Engineer: The target is a prepilin-type N-terminal cleavage/methylation domain-containing protein from Nostoc.

Target sequence: MSCKAFQALGTSTASSFNQAQQSYYLNHERFSTSLSELQTNIEPKMGKYNFFVKTINSPKKHEITYFYAVSSLSGLKSYVSAVAVIPDVNSKNNDILTITITCETNSPSQNKPTDPQIKNTDLSCGKEQFEIKH

Starting antibody Fv, numbered sequentially along each chain: VH: EVQLVQSGAEVKKPGESLKISCKGSGYTFTDYNIGWVRQMPGKGLEWMGDIQPDDSDTYYSEKFKVQVTISADKSISTAYLQWSSLKASDTAMYYCAREDPYSWGRAMYWGQGTLVTVSS VL: DIVMTQTPLSLSVTPGQPASISCRSSQSLGAEDQIQTLHWYLQKPGQSPQLLIYEANWRFEGVPDRFSGSGSGTDFTLKISRVEAEDVGVYYCMQTLQRPFTFGQGTKVEIK

The predicted pose of the binder on its target:
């Protein structure tokens, strides 16, 4: 399997995680803390990636969940995504929205990528990363 | 460069008050918590509590809850650890450390320490 | 409170040989697919503690690659592949899953 095929697994898994967490939040008013709780097909180790979840469900801070696809093979890029809660600025009822980002490391890496940053209502990738647009 | 600079060593008598400081620089002070850690002579590390400087939200480990006061002045990027009445058992090294609030106090970045000696 | 237990409490190592330090928590710090809020610090003689490994697995910036961390749940390990003289000091694990944050007792590493 080629590097592009392995990396496609990383990006498609991050996308699936983001969508599952958005749905999970709508039903539970919190993000899931684990892959198994999300009822997805995502195993902690798949292809050439190790997958990790980190979730912050604090009302004092942005509620945000992260997904990491960390390469277990030299020569592959790694991925981090986030799903965050923001206020719906166009709503009169203090409604909320969820927003997502998916980031790829600029170079191959077997290290956990730096977390995406949230500022006001915007997510941005960490250093040495770029955003994947769909 | 991130730095946490603590106030100098203190020699005190039992019953005296004391306030030691921790000044942060090289980062946005209000973006991180400041934790305090005690190390008694020849002993390990004990987490005492922390503060979020932006809103002064403070948590104390139960052991230290009535023993000390943790505070911060965000206008001068400084956190404080304070005793109203020192005891000889308060003799220790006291460290401040920067904590990442998104990681709930993960990845401490440490000050140089303040030695407090309390003896009659 | 989560109790962190380190073994051994003292370790004497011939230079260039490996060393391994265990840290066990009284409660799980998370499932395998969760980021483990377990950190390792080194306190060299006369110095403040310094971060070596964060989140169980990741070397902090500037830390030599002879240091590695592993583990999940309740069992965590710090390994030094080839101990050098500058590695002498006391190693602490620390959990930040929940307040109060707690340290292991420390492991003193010496060169024999």
């Amino acid at each position: 399997m080629s590097c592009k095929a392995f990396q496609a697994l990383g990006t498609s898994t991050a996308s699936s995680f983001n969508q599952a967490q958005q749905s999970y939040y709508l039903n539970h008013e919190r993000f899931s803390t684990s892959l198994s709780e999300l009822q997805t097909n995502i195993e902690p180790k798949m292809g050439k990636y190790n997958f990790f979840v980190k979730t912050i469900n604090s009302p004092k801070k942005h509620e945000i969940t992260y997904f990491y696809a960390v390469s277990s093979l030299s020569g592959l890029k790694s991925y981090v995504s986030a799903v965050a809660v923001i206020p719906d600025v166009n709503s009169k009822n203090n409604d909320i929205l969820t927003i997502t980002i998916t980031c790829e490391t600029n170079s191959p890496s077997q290290n956990k990528p730096t977390d995406p940053q949230i500022k006001n209502t915007d997510l941005s990738c960490g250093k040495e990363q770029f955003e994947i647009k769909h | 460069e991130v730095q946490l600079v603590q106030s100098g060593a203190e020699v005190k008598k039992p019953g005296e008050s004391l306030k030691i400081s921790c000044k942060g620089s090289g980062y946005t002070f209000t973006d991180y918590n400041i934790g305090w850690v005690r190390q008694m002579p020849g002993k390990g590390l004990e987490w005492m509590g922390d503060i979020q400087p932006d809103d002064s939200d403070t948590y104390y480990s139960e052991k230290f809850k009535v023993q000390v006061t943790i505070s911060a002045d965000k206008s001068i990027s400084t956190a404080y650890l304070q005793w109203s009445s020192l005891k000889a058992s308060d003799t220790a090294m006291y460290y401040c450390a920067r904590e990442d609030p998104y990681s709930w106090g993960r990845a401490m970045y440490w000050g140089q320490g303040t030695l407090v000696t309390v003896s009659s | 409170d989560i109790v962190m237990t380190q073994t051994p409490l003292s370790l004497s190592v011939t230079p260039g040989q490996p060393a391994s330090i265990s840290c066990r928590s009284s409660q799980s710090l998370g499932a395998e697919d969760q980021i483990q809020t377990l950190h390792w610090y080194l306190q060299k003689p006369g110095q403040s503690p310094q971060l070596l490994i964060y989140e169980a697995n990741w070397r902090f910036e500037g830390v030599p690659d002879r240091f590695s961390g592993s583990g999940s749940g309740t069992d965590f390990t710090l390994k030094i592949s080839r101990v050098e003289a500058e590695d002498v000091g006391v190693y602490y694990c620390m959990q930040t899953l929940q307040r109060p944050f707690t340290f292991g007792q420390g492991t003193k590493v010496e060169i024999k």

Analyst: All structures and binding effects here are computational predictions, not experimental measurements.

Engineer: The first step puts leucine in place of heavy Arg106. What happens?

Analyst: The arginine sits near target Lys54, another positive charge. The swap is predicted to leave binding about the same, so the starting design remains the incumbent, the best so far. Leucine finds no stable contact, and removing the possible repulsion apparently gains little.

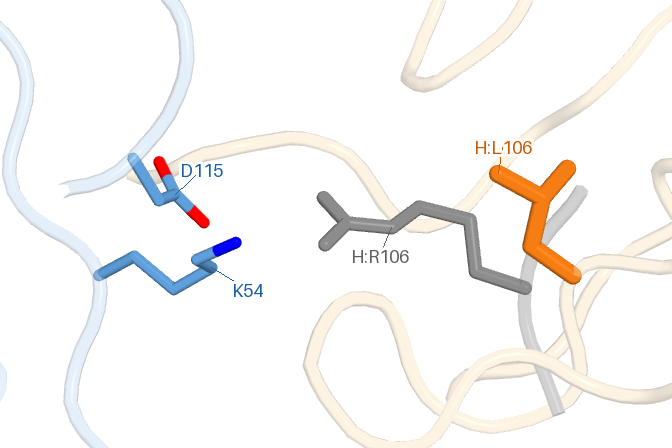
Leucine (orange) in place of heavy Arg106 (gray), with target Lys54 and Asp115 (blue). Each close-up shows one of several predicted models, with close polar atoms joined by dashes; the text goes by what most predictions agree on, which may be fewer bonds.

Engineer: What about that same swap plus leucine in place of light Asp33?

Analyst: The aspartate lies against target Ser34, Leu35 and Pro44, hydrogen-bonds to the Leu35 backbone, and pairs backbone to backbone with Val53. These swaps are expected to reduce affinity. Leucine loses the Ser34 contact and the bond to Leu35, while light Glu55 loses its salt bridge to target Lys54. Since the heavy swap alone is neutral, the light one probably carries the cost.

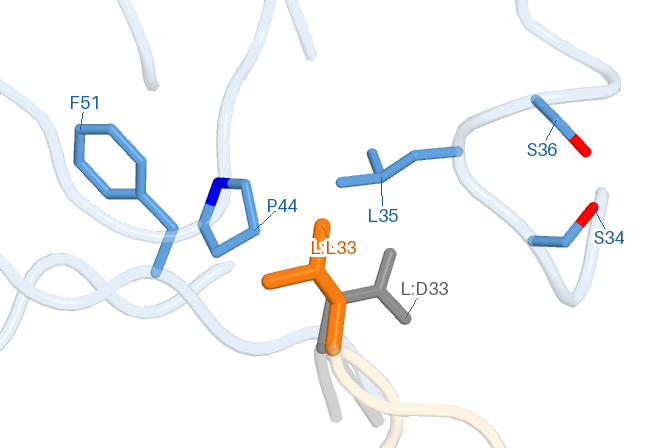
Leucine in place of light Asp33, with target Ser34, Leu35 and Pro44.

Engineer: And tryptophan in place of light Asp33, alone?

Analyst: Replacing the same aspartate beside target Leu35 and Pro44 is now predicted to strengthen binding, and this becomes the incumbent. Tryptophan also gives up the bond to Leu35, but keeps the Ser34 contact and the backbone pairing, and spreads onto target Thr33 and Val53. Its broad ring plausibly covers enough surface to repay the lost bond where leucine cannot.

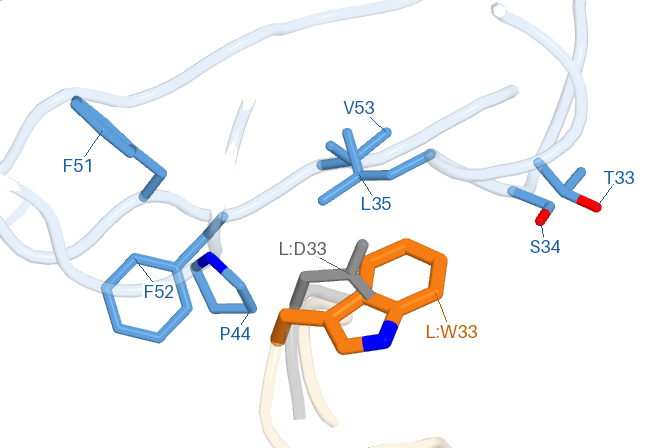
Tryptophan in place of light Asp33, with target Thr33, Leu35, Pro44 and Val53.

Engineer: How do glutamate in place of heavy Tyr102 and tryptophan in place of light Ile35 fare?

Analyst: The tyrosine touches target Lys61 and Ile64, with hydrogen bonds to Lys54 and His62. The isoleucine nestles among target Phe52, Lys54, Tyr68 and Lys112, its backbone paired with Val53. The combination is expected to reduce affinity sharply, and no reliable binding arrangement emerges. Crowding by tryptophan or loss of the tyrosine ring could be responsible.

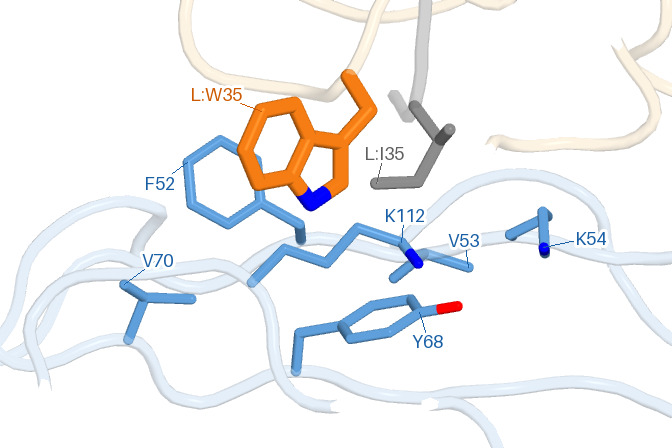
Tryptophan in place of light Ile35, with target Phe52, Lys54, Tyr68 and Lys112.

Engineer: What does glutamate in place of light Trp58 do?

Analyst: That tryptophan rests on target Phe52, Val70, Asn111 and Lys112. This single swap is predicted to weaken binding greatly, leaving the antibody's placement uncertain. A small charged side chain is probably a poor substitute for a ring covering nonpolar Phe52 and Val70.

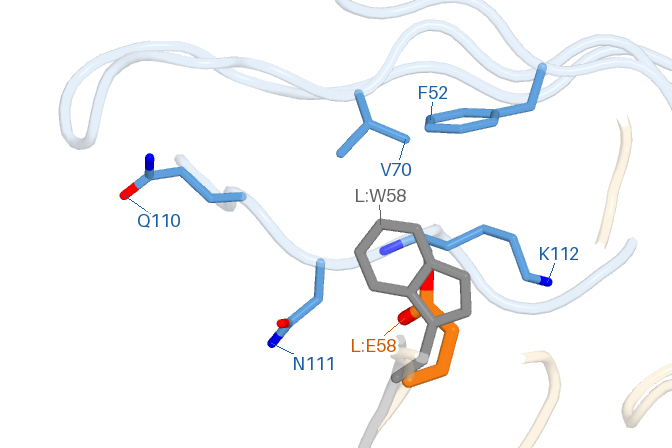
Glutamate in place of light Trp58, overlaid on the earlier pose, with target Phe52, Val70 and Lys112.

Engineer: Suppose we put leucine in place of heavy Trp104 and arginine in place of light Glu55?

Analyst: The tryptophan contacts target Lys54 and Ile56, and the glutamate forms salt bridges with target Lys54 and Lys112. Expected affinity falls steeply, with no dependable model of the complex. Arginine would put a positive charge between two lysines, a likely penalty, though the heavy swap may contribute.

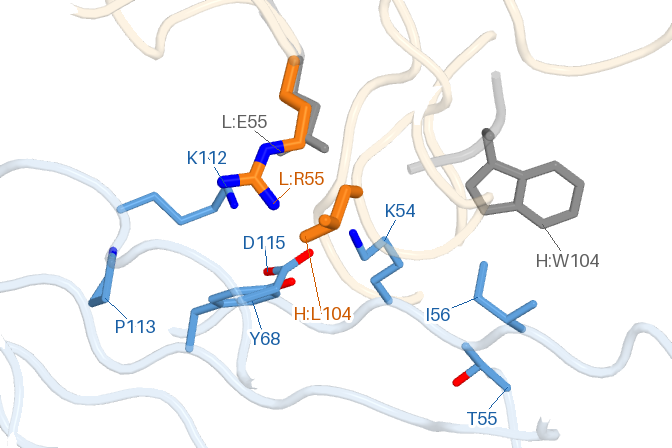
Leucine in place of heavy Trp104 and arginine in place of light Glu55, overlaid on the earlier pose, with target Lys54, Ile56 and Lys112.

Engineer: What about tyrosine in place of heavy Gln52, with arginine in place of light Glu32?

Analyst: The glutamine only grazes target Lys61, while the glutamate pairs with target Lys45. Predicted binding is far weaker, and the new contacts cannot be assigned. Reversing a charge beside a lysine may hurt, as may the tyrosine's bulk.

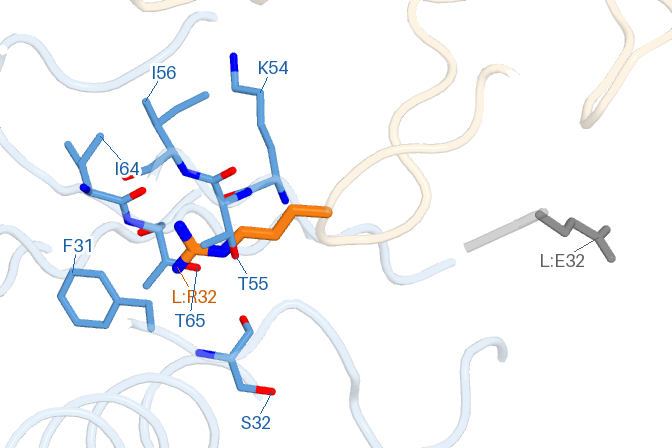
Arginine in place of light Glu32, overlaid on the earlier pose, with target Phe31, Lys54 and Ile56.

Engineer: This step has tyrosine in place of heavy Thr28, histidine in place of light Trp33 and tryptophan in place of light Glu55. The result?

Analyst: The threonine has no lasting contact, light Trp33 covers the patch around target Leu35, and the glutamate bridges target Lys54 and Lys112. Together the swaps are expected to reduce affinity severely. No trustworthy pose remains, but losing both the broad ring and the acid is a plausible cause.

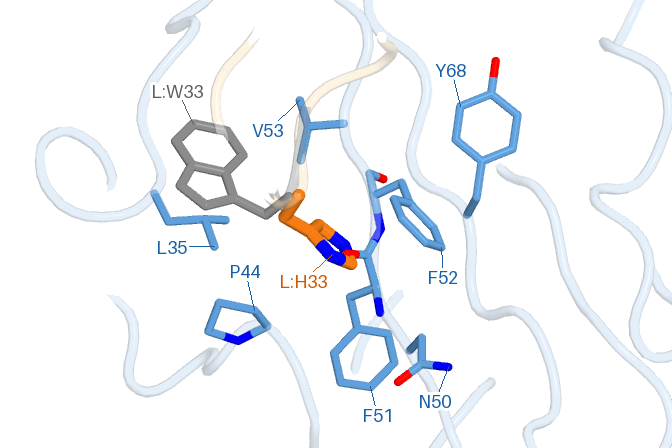
Histidine in place of light Trp33, overlaid on the earlier pose, with target Leu35, Pro44 and Val53.

Engineer: And tryptophan in place of heavy Pro101, with phenylalanine in place of heavy Tyr102?

Analyst: Both old residues touch target Lys61, and the tyrosine also meets Ile64 and bonds to the His62 backbone. This step is predicted to weaken binding. Tryptophan reaches target Ile56, Ser58 and Lys61, while phenylalanine lies against Ile56 and His62 without that bond. The added contact may not make up for the missing hydroxyl or proline's restraint on the loop.

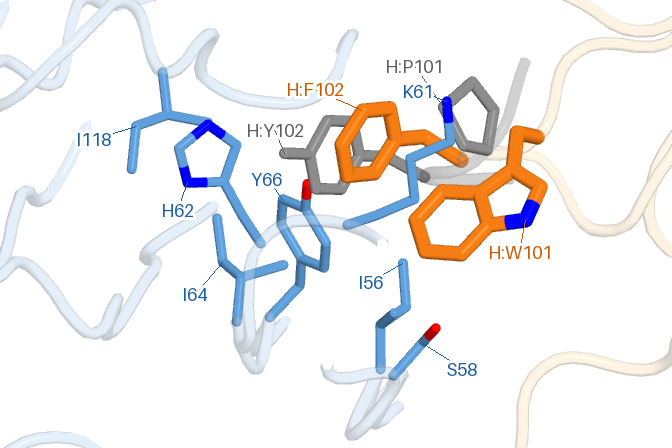
Tryptophan in place of heavy Pro101 and phenylalanine in place of heavy Tyr102, with target Ile56, Lys61 and His62.

Engineer: What follows from leucine in place of light Trp33 and serine in place of light Trp58?

Analyst: The first ring covers target Leu35 and Pro44, the second Phe52 and Val70. A large reduction in affinity is expected, and the binding geometry is unresolved. Shrinking both side chains probably uncovers nonpolar surface on both patches.

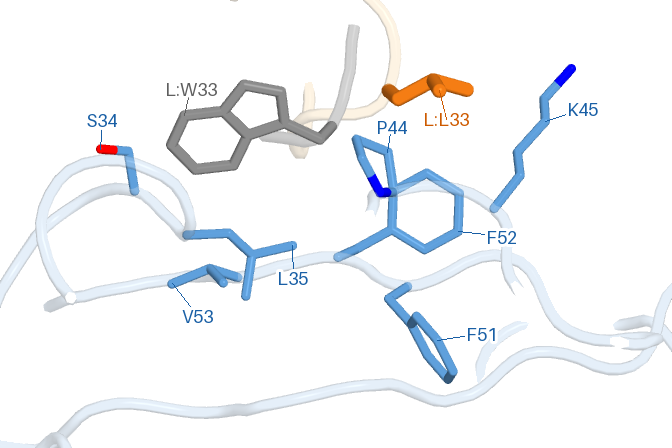
Leucine in place of light Trp33, with target Leu35, Pro44 and Phe51.

Engineer: How about glutamate in place of heavy Asp31, glutamine in place of heavy Asp57 and asparagine in place of light Trp58?

Analyst: Heavy Asp31 brushes target Lys61, heavy Asp57 makes a salt bridge to target Lys60, and the tryptophan covers the Phe52 patch. The set is predicted to weaken binding greatly, with no clear placement on the target. Losing the tryptophan may suffice, judging by its earlier replacement alone, but neutralizing heavy Asp57 could add to it.

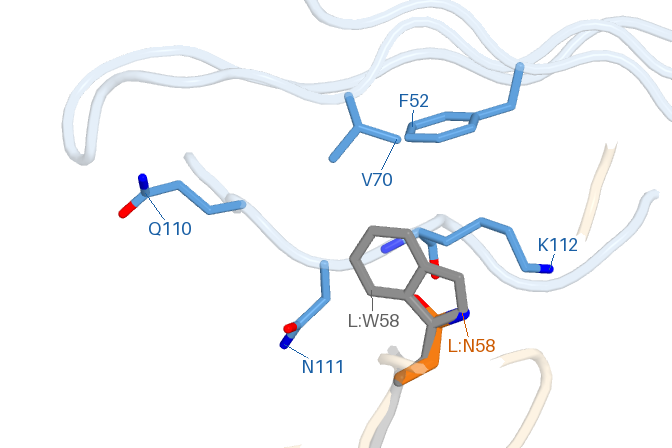
Asparagine in place of light Trp58, overlaid on the earlier pose, with target Phe52, Val70 and Asn111.

Engineer: Within the light chain, what of valine in place of Trp33, glutamate in place of Trp58 and tyrosine in place of Glu61?

Analyst: The tryptophans occupy the target's Leu35 and Phe52 patches, and light Glu61 scarcely reaches target Lys127. Expected affinity is much reduced, and no contacts can be trusted. Glutamate at light 58 is already costly alone, and the other swaps evidently do not rescue it.

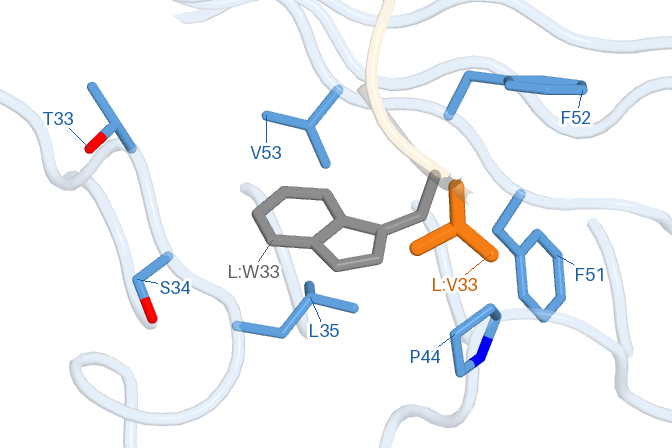
Valine in place of light Trp33, overlaid on the earlier pose, with target Leu35, Pro44 and Val53.

Engineer: What happens with methionine in place of both light Trp33 and light Asn57?

Analyst: The tryptophan spans target Thr33 to Leu35, Pro44 and Val53, while the asparagine has no regular partner. The pair is expected to enhance affinity and becomes the incumbent. Light Met33 fits against target Leu35, Pro44 and Phe51, keeping the backbone bond to Val53, and light Met57 reaches target Phe52. Light Glu32 trades its salt bridge for contact with target Pro44. Flexible nonpolar chains seem to suit these surfaces, though neither swap can be credited separately.

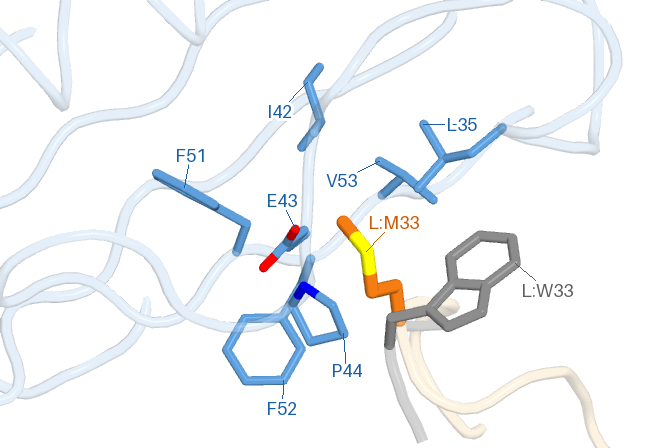
Methionine in place of light Trp33, with target Leu35, Pro44 and Phe51.

Engineer: And aspartate in place of heavy Gln52, with histidine in place of light Phe60?

Analyst: The glutamine skims target Lys60 and Lys61, and the phenylalanine makes no consistent contact. Predicted binding is essentially unchanged, so the incumbent stays. Aspartate forms a salt bridge to Lys60, light Glu55 regains one to target Lys54, and histidine stays unengaged. Exposed charge pairs may only just repay the cost of shedding water.

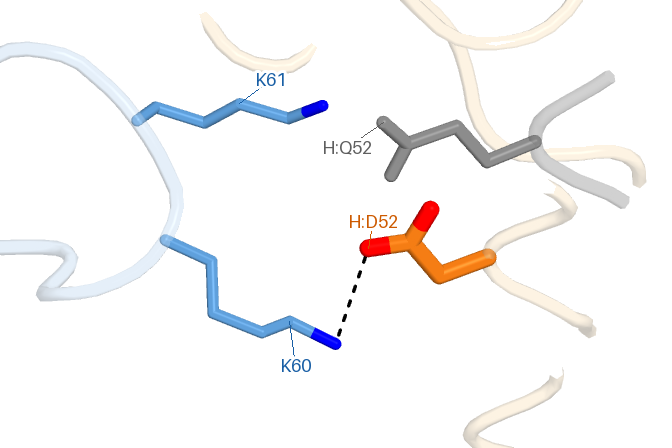
Aspartate in place of heavy Gln52, with target Lys60 and Lys61.

Engineer: How do glycine in place of heavy Asp55 and valine in place of heavy Tyr102 compare?

Analyst: In this incumbent, the aspartate is at the edge of contact with target Lys60, and the tyrosine's backbone bonds to target Lys54. The swaps are predicted to weaken binding. Glycine holds no contact, and valine touches Lys54 without the hydrogen bond. That lost bond, the missing charge or a looser loop could each matter.

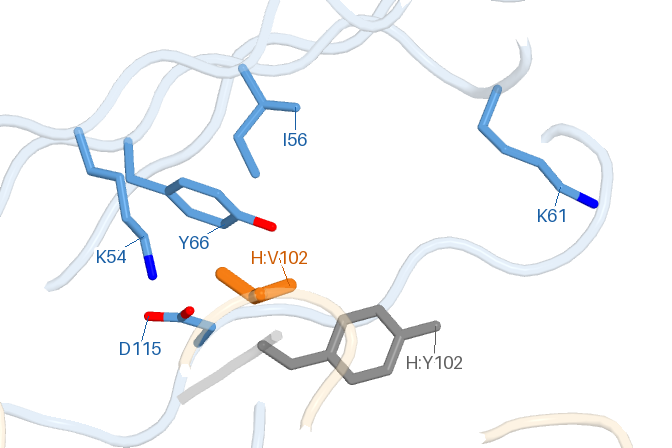
Valine in place of heavy Tyr102, with target Lys54, Ile56 and Lys61.

Engineer: What about tyrosine in place of heavy Asp55 by itself?

Analyst: The aspartate has only that glancing contact with target Lys60. Replacing it is expected to reduce affinity. Tyrosine touches the lysine just as faintly, so the contacts do not explain the result, although longer-range charge attraction might.

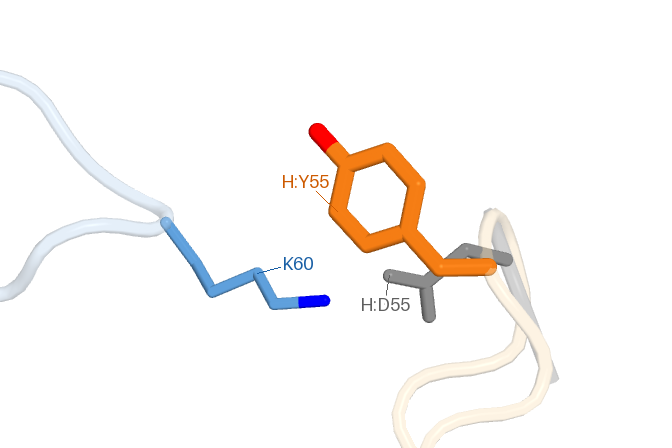
Tyrosine in place of heavy Asp55, with target Lys60.

Engineer: What comes of aspartate in place of heavy Gln52, proline in place of heavy Trp104 and methionine in place of light Thr37?

Analyst: The glutamine lightly touches target Lys60 and Lys61, and neither of the others holds a contact in the incumbent. This step is predicted to strengthen binding, and all three swaps are kept. Aspartate now pairs with target Lys61, proline rests on Ile56, and methionine lies along Lys54. Light Glu55 and Glu61 gain salt bridges to target Lys54 and Lys127, respectively. The same aspartate brings no gain alongside histidine earlier, which hints that the new packing matters, but no swap is isolated.

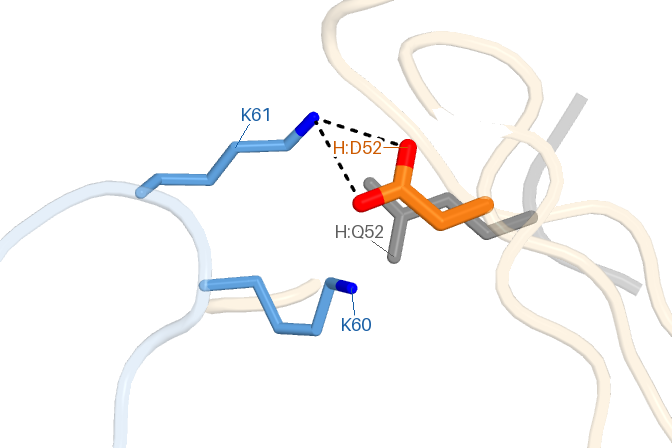
Aspartate in place of heavy Gln52, with target Lys60 and Lys61.

Engineer: Which design is best overall?

Analyst: This incumbent, which is predicted to bind far more strongly than the start, with a confidently modelled interface. It carries heavy Asp52 and Pro104, and light Met33, Met37 and Met57.

Its sequence: VH: EVQLVQSGAEVKKPGESLKISCKGSGYTFTDYNIGWVRQMPGKGLEWMGDIDPDDSDTYYSEKFKVQVTISADKSISTAYLQWSSLKASDTAMYYCAREDPYSPGRAMYWGQGTLVTVSS VL: DIVMTQTPLSLSVTPGQPASISCRSSQSLGAEMQIQMLHWYLQKPGQSPQLLIYEAMWRFEGVPDRFSGSGSGTDFTLKISRVEAEDVGVYYCMQTLQRPFTFGQGTKVEIK

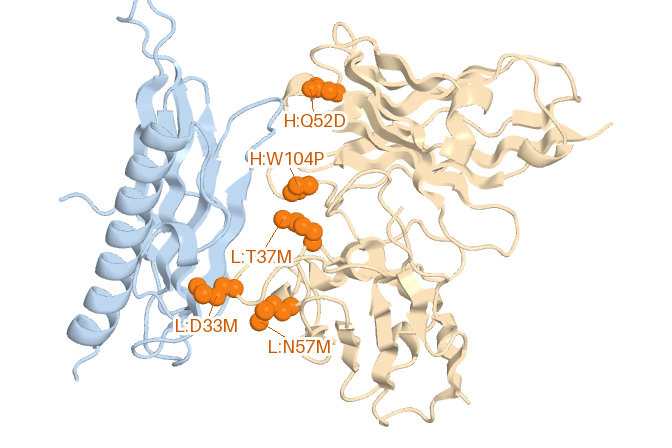
The whole final complex, with the target pale blue, the binder pale orange and side chains that differ from the start as orange spheres.

Engineer: What does this target want from a binder?

Analyst: The predictions favor nonpolar contact around the target strand from Phe51 to Ile56, with acids facing the nearby lysines. Light 33 and Ile35 pair their backbones with target Val53. Light 33 suits tryptophan, or methionine together with light Met57, whereas leucine appears to fall short. Light Trp58 covers target Phe52 and Val70, and every variant lacking it has much weaker predicted binding. Heavy Pro101, Tyr102 and Pro104, with light Met37, extend the packing across target Lys54, Ile56, Lys61 and Ile64.

For charge, they favor light Glu55 between target Lys54 and Lys112, and heavy Asp52, Asp55 and Asp57 beside target Lys60 and Lys61, though an extra salt bridge does not guarantee a gain. The clearest things to avoid are an acid at light 58 and trading heavy Asp55 for tyrosine. With less certainty, because those swaps come in combinations, the predictions also argue against positive charges facing the lysines, extra bulk at light 35 and replacing heavy Tyr102.